# Mutating a nanobody against a bacteriocin immunity protein

The target, a bacteriocin immunity protein from Ligilactobacillus: MITKDRTRDVISLIDERLRNEKFSKDREFVAICAWVRERLLEEELDSDELFGRIQSYAVNKRRKKPTIASDLEKALTMGRPLDVFIGWLRHLR

The starting binder, a nanobody (VHH): QVQLVESGGALVQPGGSLRLSCAASGFALSSFVQRWYRQAPGKEREWVAGMSPSGDIKSYEDSVKGRFTISRDDARNTVYLQMNSLKPEDTAVYYCNVHNGRNYWGQGTQVTVSS

This is the structural model for those sequences.
């Protein structure tokens, strides 16, 4: 369950990250962020769908961004996809 | 046609061991993250363990670390949860979980740890 305060914090973090050209050039990352943002605003975020999107991203990026892909796969073994997504956003550099 | 079937749940005494199995059909387990969850009466389902598609990365909830081990037999397309040093608080229905574009759960297997 996500609170209204946490929802606002996640949306703010998404918006901050997408202002950085380094991250906004990654179309797959942007698509996940846009999807999460929309679902949070509608209070309809499905945890299983988020899991699937993060897993697909990790598989697609195995070759180009192997460290990020491995980190995401490790985090997904723990079964909390919103926390995985938030951690991903916070540790981007 | 995708199916997950858990087995191996039983009544055991504290300190005992059990091995749970989850046989998958309709897809290869090695292609997706595998996870074990459990749900005790009156409580929410909680994550217990997970394994990466390659099998190289394994993660455990703090209360089971050192006691539980996730593993896989690719020839049998089966993922296992070896549970050692069992405690009454491990009593729950155990579910395996795989996400291969959709989220799949088995029907669960009951583990009861009691004197």

Residues are numbered sequentially along each chain, without antibody-specific numbering. All structures and outcomes here come from computation, and none from experiment.

The site is mostly helical, with one stretch running from target Asp48 to Arg62 and another from Ser70 to the loop residue Gly79. At the start, binder Val33 in CDR1 rests on target Phe51 and Leu76, and binder Arg35 on Gly79. Framework Trp47 and CDR2 Ser59 hydrogen-bond to target Thr77 and touch Met78. Binder Ile57 lies against target Lys74, and CDR3 His99 against Asp48 and Phe51.

Each variant is made from, and compared with, the parent sequence, meaning the best design so far.

## 1. G101Y

If G101Y is engineered into this binder, the target is predicted to find it a tighter partner. Gly101 in CDR3 has no steady contact, whereas tyrosine lies against target Glu49, Gly52 and Arg53 and hydrogen-bonds to the Gly52 backbone. A glycine leaves a helix surface exposed, which probably suits a flat ring. Although binder His99 stops packing against Asp48, this variant becomes the parent sequence.

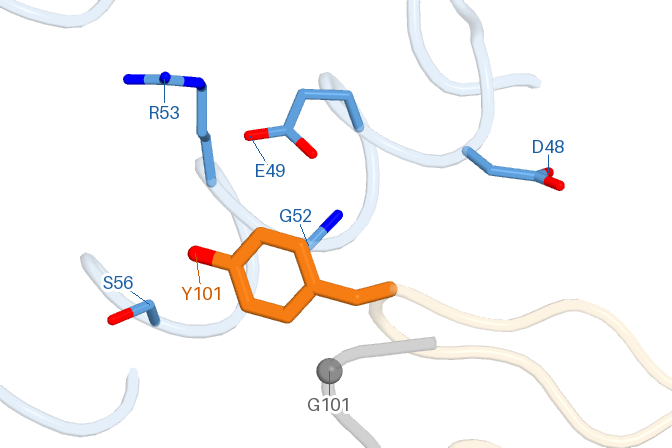
G101Y beside target Glu49, Gly52 and Arg53, with the old side chain in gray, the new one in orange and target residues in blue. Dashes in these pictures mark polar contacts in a single prediction; the discussion ignores those that don't recur across predictions.

## 2. K58T/H99Q

Assuming the binder acquires K58T/H99Q, the complex is expected to be more stable. In CDR3, Gln99 keeps the histidine's hydrogen bond to target Asp48 and its packing against Phe51. In CDR2, Lys58 has no steady contact, and threonine only grazes target Lys74. These similar contacts do not explain the gain, and neither mutation can be credited alone. Both are carried forward.

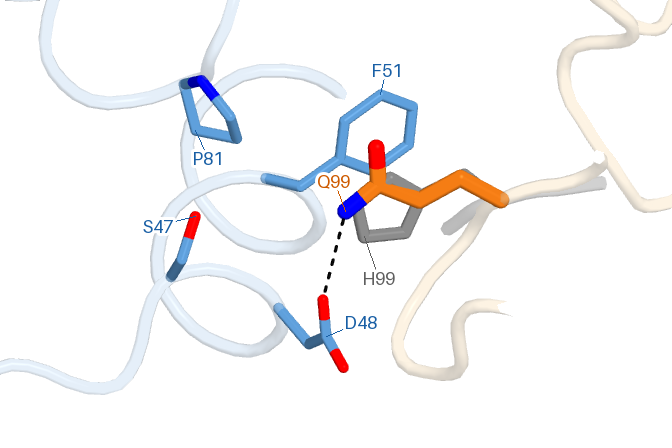
H99Q near target Asp48 and Phe51.

## 3. G50Q/P53Y

With G50Q/P53Y, predicted binding drops steeply. In the parent's CDR2, Gly50 just reaches target Thr77 and Pro53 brushes Gln55. The variant cannot be placed reliably on the target. Both replacements add bulk and may crowd the interface, but their effects cannot be separated.

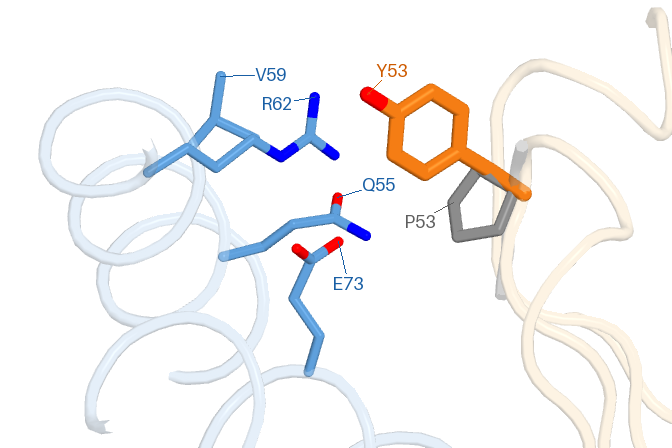
P53Y near target Gln55, Arg62 and Glu73, with the variant laid onto the parent's pose.

## 4. G50Y

The binder with G50Y is predicted to underperform the parent sequence by a wide margin, and no dependable binding pose emerges. Glycine's faint contact with target Thr77 might look like room to grow. More likely, the target sits so close here that a ring cannot fit.

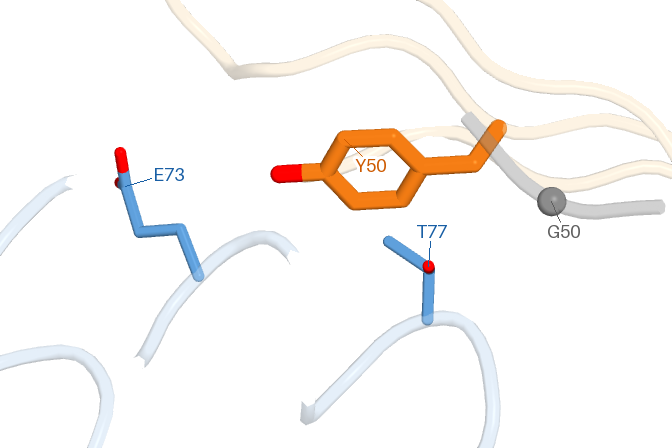
G50Y near target Glu73 and Thr77.

## 5. Q99Y

With Q99Y, the target is expected to find the binder a much looser partner. Tyrosine still touches target Phe51 and reaches Leu76, but its hydrogen bond now goes to the Asp48 backbone, and the pose shifts. Binder Arg35 gains a salt bridge to Asp48 while losing its bond to the Thr77 backbone. Binder Val33 leaves Phe51, and Tyr101 leaves Glu49. The ring appears to win new contacts at the expense of a better overall fit.

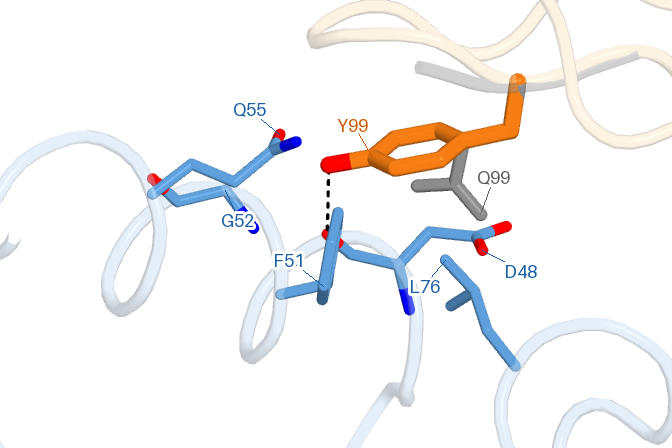
Q99Y among target Asp48, Phe51 and Leu76, with the old binder laid onto the new pose.

## 6. V33I

Once the binder acquires V33I, the modelled complex is far less stable. Valine in CDR1 sits against target Phe51 and Thr77, and isoleucine keeps both while adding Leu76. The contacts alone do not account for the loss. The space may simply be too snug for one more carbon.

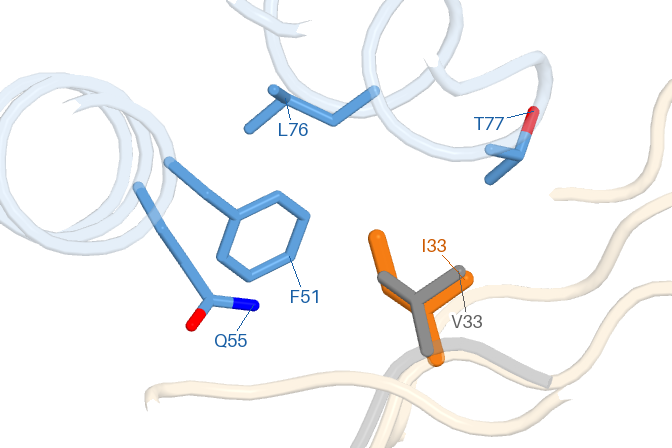
V33I among target Phe51, Leu76 and Thr77.

## 7. R35D/S59R

R35D/S59R sends predicted binding sharply downward. In the parent, Arg35 hydrogen-bonds to the backbone of target Leu76 and Thr77, while Ser59 bonds to Thr77 and touches Lys74. The variant has no convincing pose. Aspartate cannot donate to backbone carbonyls as arginine does, and Arg59 would bring positive charge near target Lys74. Either could be responsible.

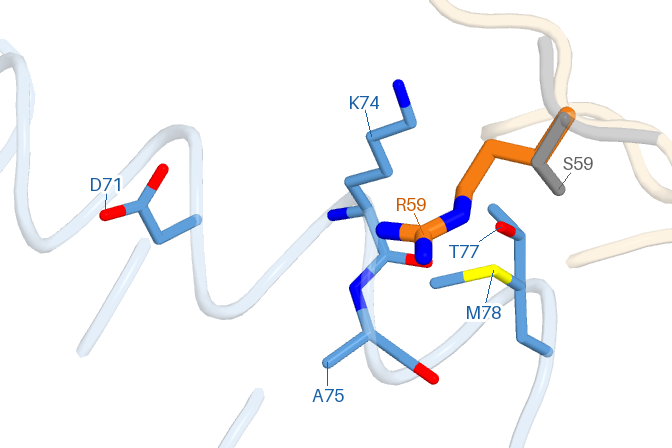
S59R near target Lys74, Thr77 and Met78, with the variant laid onto the parent's pose.

## 8. S52H/S59N

The S52H/S59N binder falls far short of the parent sequence in predicted binding. Both CDR2 serines lie by target Thr77, Ser52 only glancing it and Ser59 forming a hydrogen bond. With the larger residues, the binder's placement is uncertain. Crowding is plausible, though it cannot be pinned on either mutation.

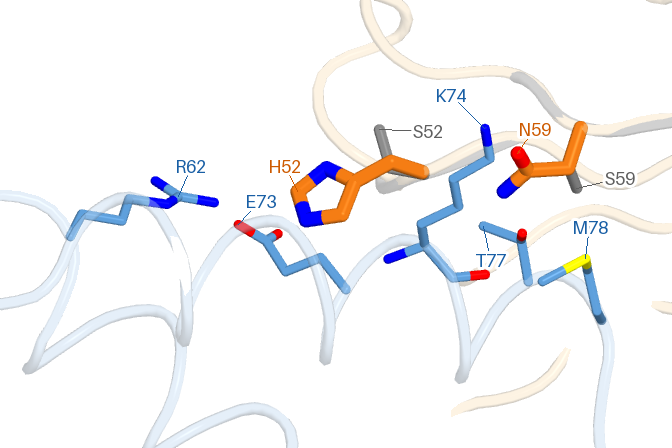
S52H/S59N near target Glu73, Lys74 and Thr77, with the variant laid onto the parent's pose.

## 9. Y101A

If Y101A is introduced, the target is predicted to hold the binder more loosely. Tyrosine's packing against target Glu49 and Gly52 disappears, along with its backbone hydrogen bond, and alanine merely skims Asp48 and Phe51. As with the original glycine, a small residue seems to leave this patch uncovered.

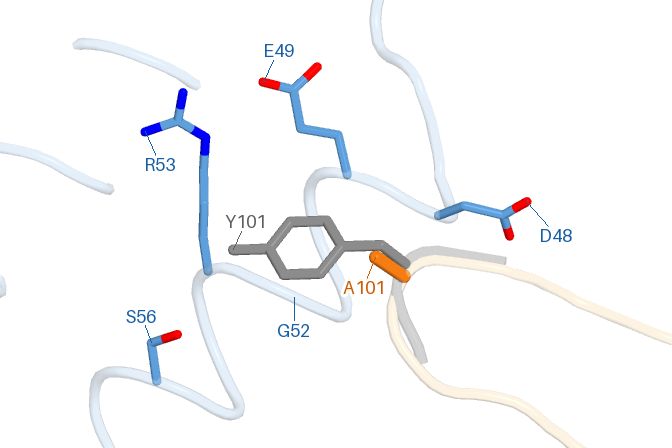
Y101A beside target Asp48, Glu49 and Gly52.

## 10. P53T/I57R

Assuming the binder takes on P53T/I57R, the complex should be much less stable, according to the prediction. Pro53 lightly touches target Gln55, and Ile57 rests against Glu73 and Lys74. No trustworthy pose remains after the change. Losing proline could loosen CDR2, or arginine could sit poorly beside the target lysine.

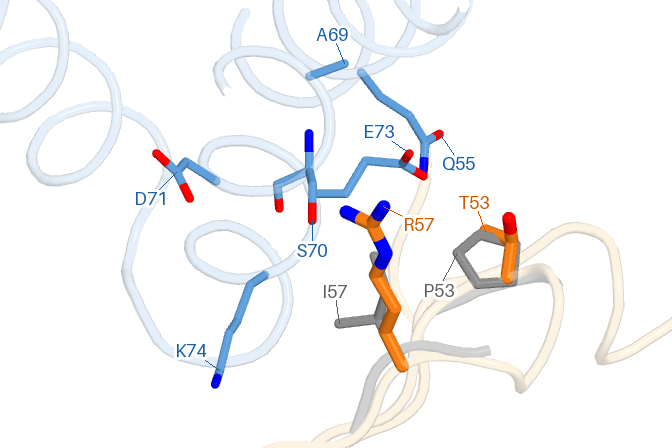
P53T/I57R near target Gln55, Glu73 and Lys74, with the variant laid onto the parent's pose.

## 11. S59D

For S59D, computed binding moves strongly downward. Aspartate stays against target Lys74 but loses serine's hydrogen bond to Thr77. An acid beside a lysine sounds attractive, yet no salt bridge appears. The small, neutral hydroxyl probably matters more here than an opposite charge.

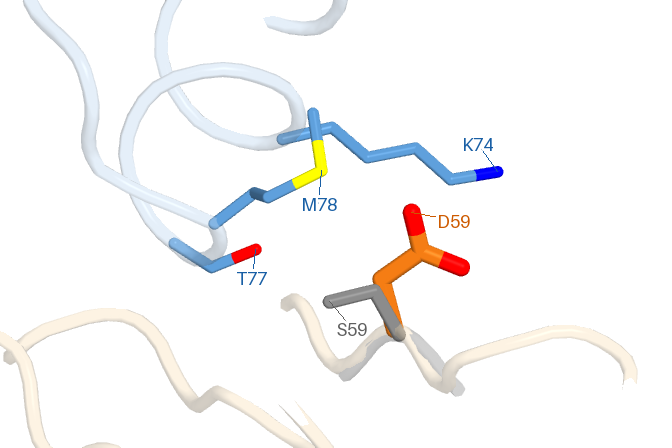
S59D beside target Lys74, Thr77 and Met78.

## 12. G50H/Y101H

The binder with G50H/Y101H is expected to bind far less well than the parent sequence, and it settles into no reliable pose. One histidine replaces the glycine near target Thr77, and the other replaces the tyrosine covering Glu49 and Gly52. G50Y suggests that a ring at position 50 could be enough to cause this, so we learn little about histidine at 101.

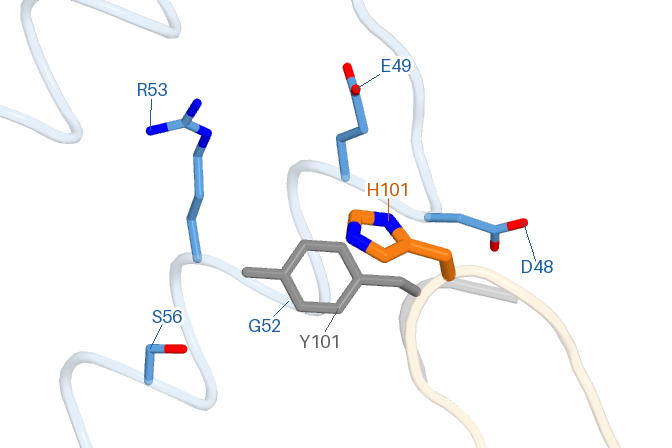
Y101H beside target Glu49, Gly52 and Arg53.

## 13. V33A/N100D

If V33A/N100D is built in, the predicted partnership is much looser. Val33 normally packs against target Phe51 and Thr77, while Asn100 in CDR3 hardly meets Asp48 and Phe51. The variant cannot be positioned with confidence. Alanine might leave a cavity, or aspartate might repel target Asp48, and this pair alone cannot tell us which.

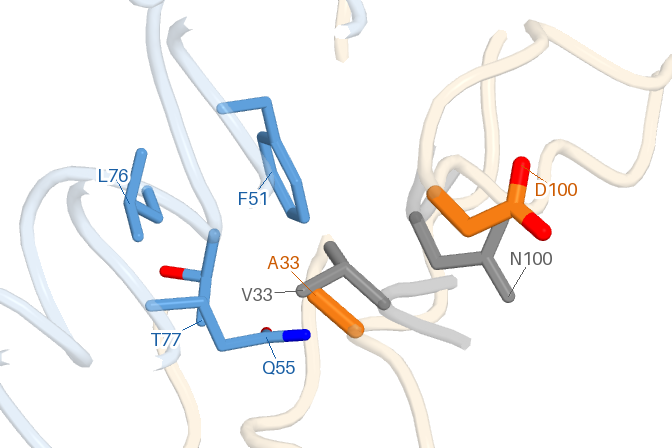
The V33A/N100D variant near target Phe51, Leu76 and Thr77.

## 14. N100D

With N100D alone, the modelled complex is about as stable as before. Aspartate, like asparagine, makes only marginal contact with target Asp48 and Phe51. Binder Tyr101 loses packing against Glu49 and Gly52, with no clear cost. This points to V33A as the likelier problem in the previous variant. The parent sequence keeps Asn100.

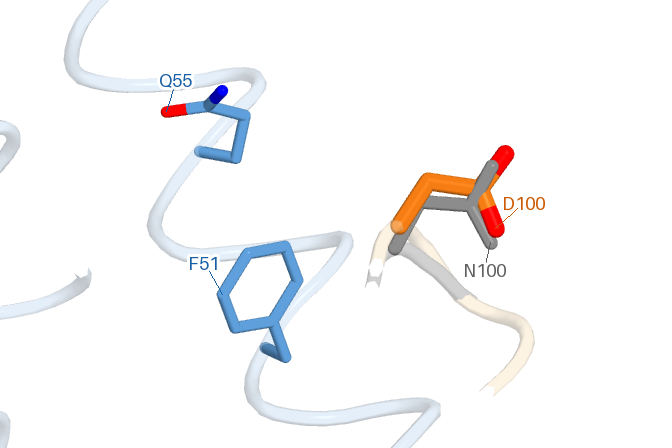
N100D near target Phe51 and Gln55.

## 15. S59Y

S59Y brings a large fall in predicted binding, leaving no credible pose. Tyrosine has a hydroxyl too, but carries it much farther out than the serine that bonds to target Thr77 beside Lys74. Together with S59D, this suggests that position 59 needs a hydroxyl on a short side chain.

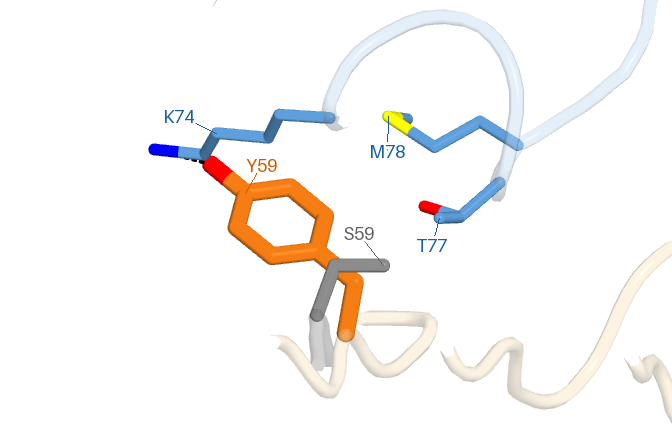
S59Y near target Lys74, Thr77 and Met78.

## 16. I57V

The I57V binder underperforms the parent sequence in the prediction. Isoleucine touches both target Glu73 and Lys74, whereas valine reaches only Lys74. Charged residues have nonpolar stems, and the extra carbon of isoleucine probably helps cover them.

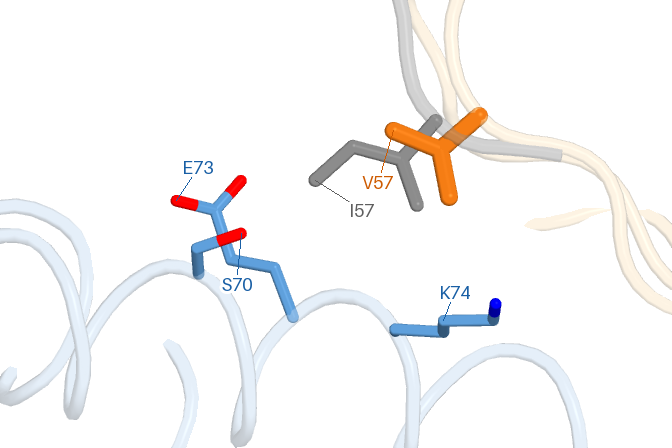
I57V beside target Ser70, Glu73 and Lys74.

## 17. V33T

If V33T is engineered into the binder, the target is expected to find it a tighter partner. Threonine keeps valine's packing against target Phe51 and Thr77 and adds hydrogen bonds to Gln55 through both side chain and backbone. Elsewhere, binder Ser52 gains contact with target Glu73, Ile57 with Ser70 and Tyr101 with Arg53, while Ser59 leaves Lys74.

Unlike isoleucine or alanine, threonine is close to valine in size and shape, so it probably preserves the fit while supplying a polar partner. This variant becomes the parent sequence.

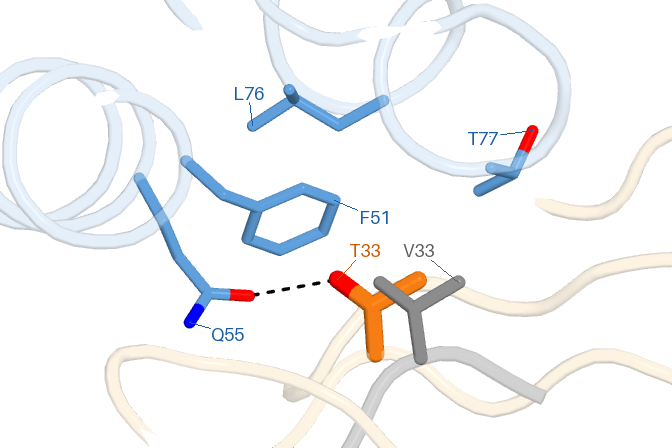
V33T among target Phe51, Gln55 and Thr77.

## 18. Y101M

Assuming the binder acquires Y101M, the computed complex is less stable. Tyrosine spans target Glu49, Gly52 and Arg53, but methionine touches only Glu49. Binder Ser59 picks up target Lys74 and Met78, while Ser52 loses Glu73. A flexible chain seems a poor substitute for a broad ring here, so Tyr101 stays.

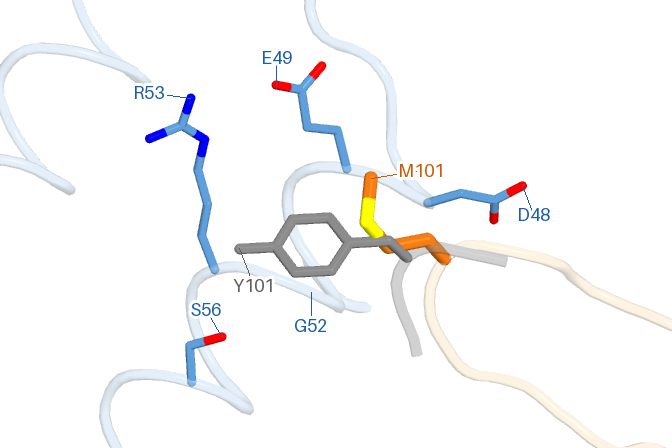
Y101M beside target Glu49, Gly52 and Arg53.

## The final design and what the target wants

The best design is variant 17, carrying V33T/K58T/H99Q/G101Y. It is predicted to bind far better than the starting nanobody, with a confidently modelled interface.

Its sequence: QVQLVESGGALVQPGGSLRLSCAASGFALSSFTQRWYRQAPGKEREWVAGMSPSGDITSYEDSVKGRFTISRDDARNTVYLQMNSLKPEDTAVYYCNVQNYRNYWGQGTQVTVSS

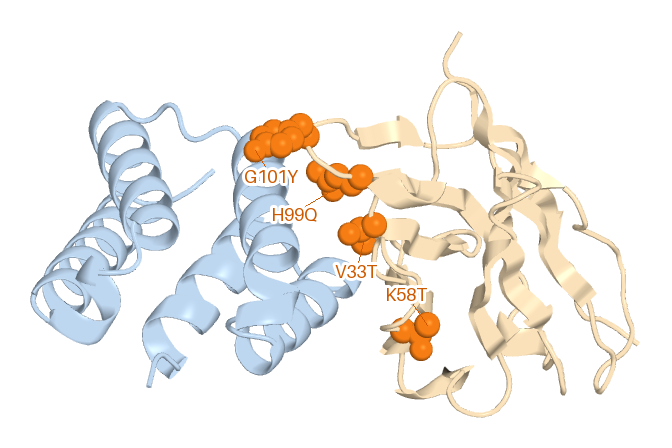
The whole final complex, with the target in pale blue, the binder in pale orange and the side chains that differ from the start as orange spheres.

The predictions favor a close fit around target Thr77. Binder Trp47 and Ser59 hydrogen-bond to it, and Arg35 packs against it while bonding to the Leu76 backbone. Position 59 does best as serine and position 50 as glycine. Trp47 is never varied and Arg35 changes only in a pair, so their importance is inferred mainly from contacts.

Around target Phe51, the predictions favor a valine-sized residue at binder position 33, preferably threonine, which also bonds to Gln55. Glutamine at 99 supplies a hydrogen bond to Asp48, although its benefit is not separated from that of Thr58. On the flanks, tyrosine at 101 covers target Glu49, Gly52 and Arg53, and isoleucine at 57 rests on Ser70 and Lys74.

The changes to avoid, by these predictions, are added bulk at binder positions 33, 50, 59 and 99, an acid at 59, and smaller or slimmer side chains at 57 and 101.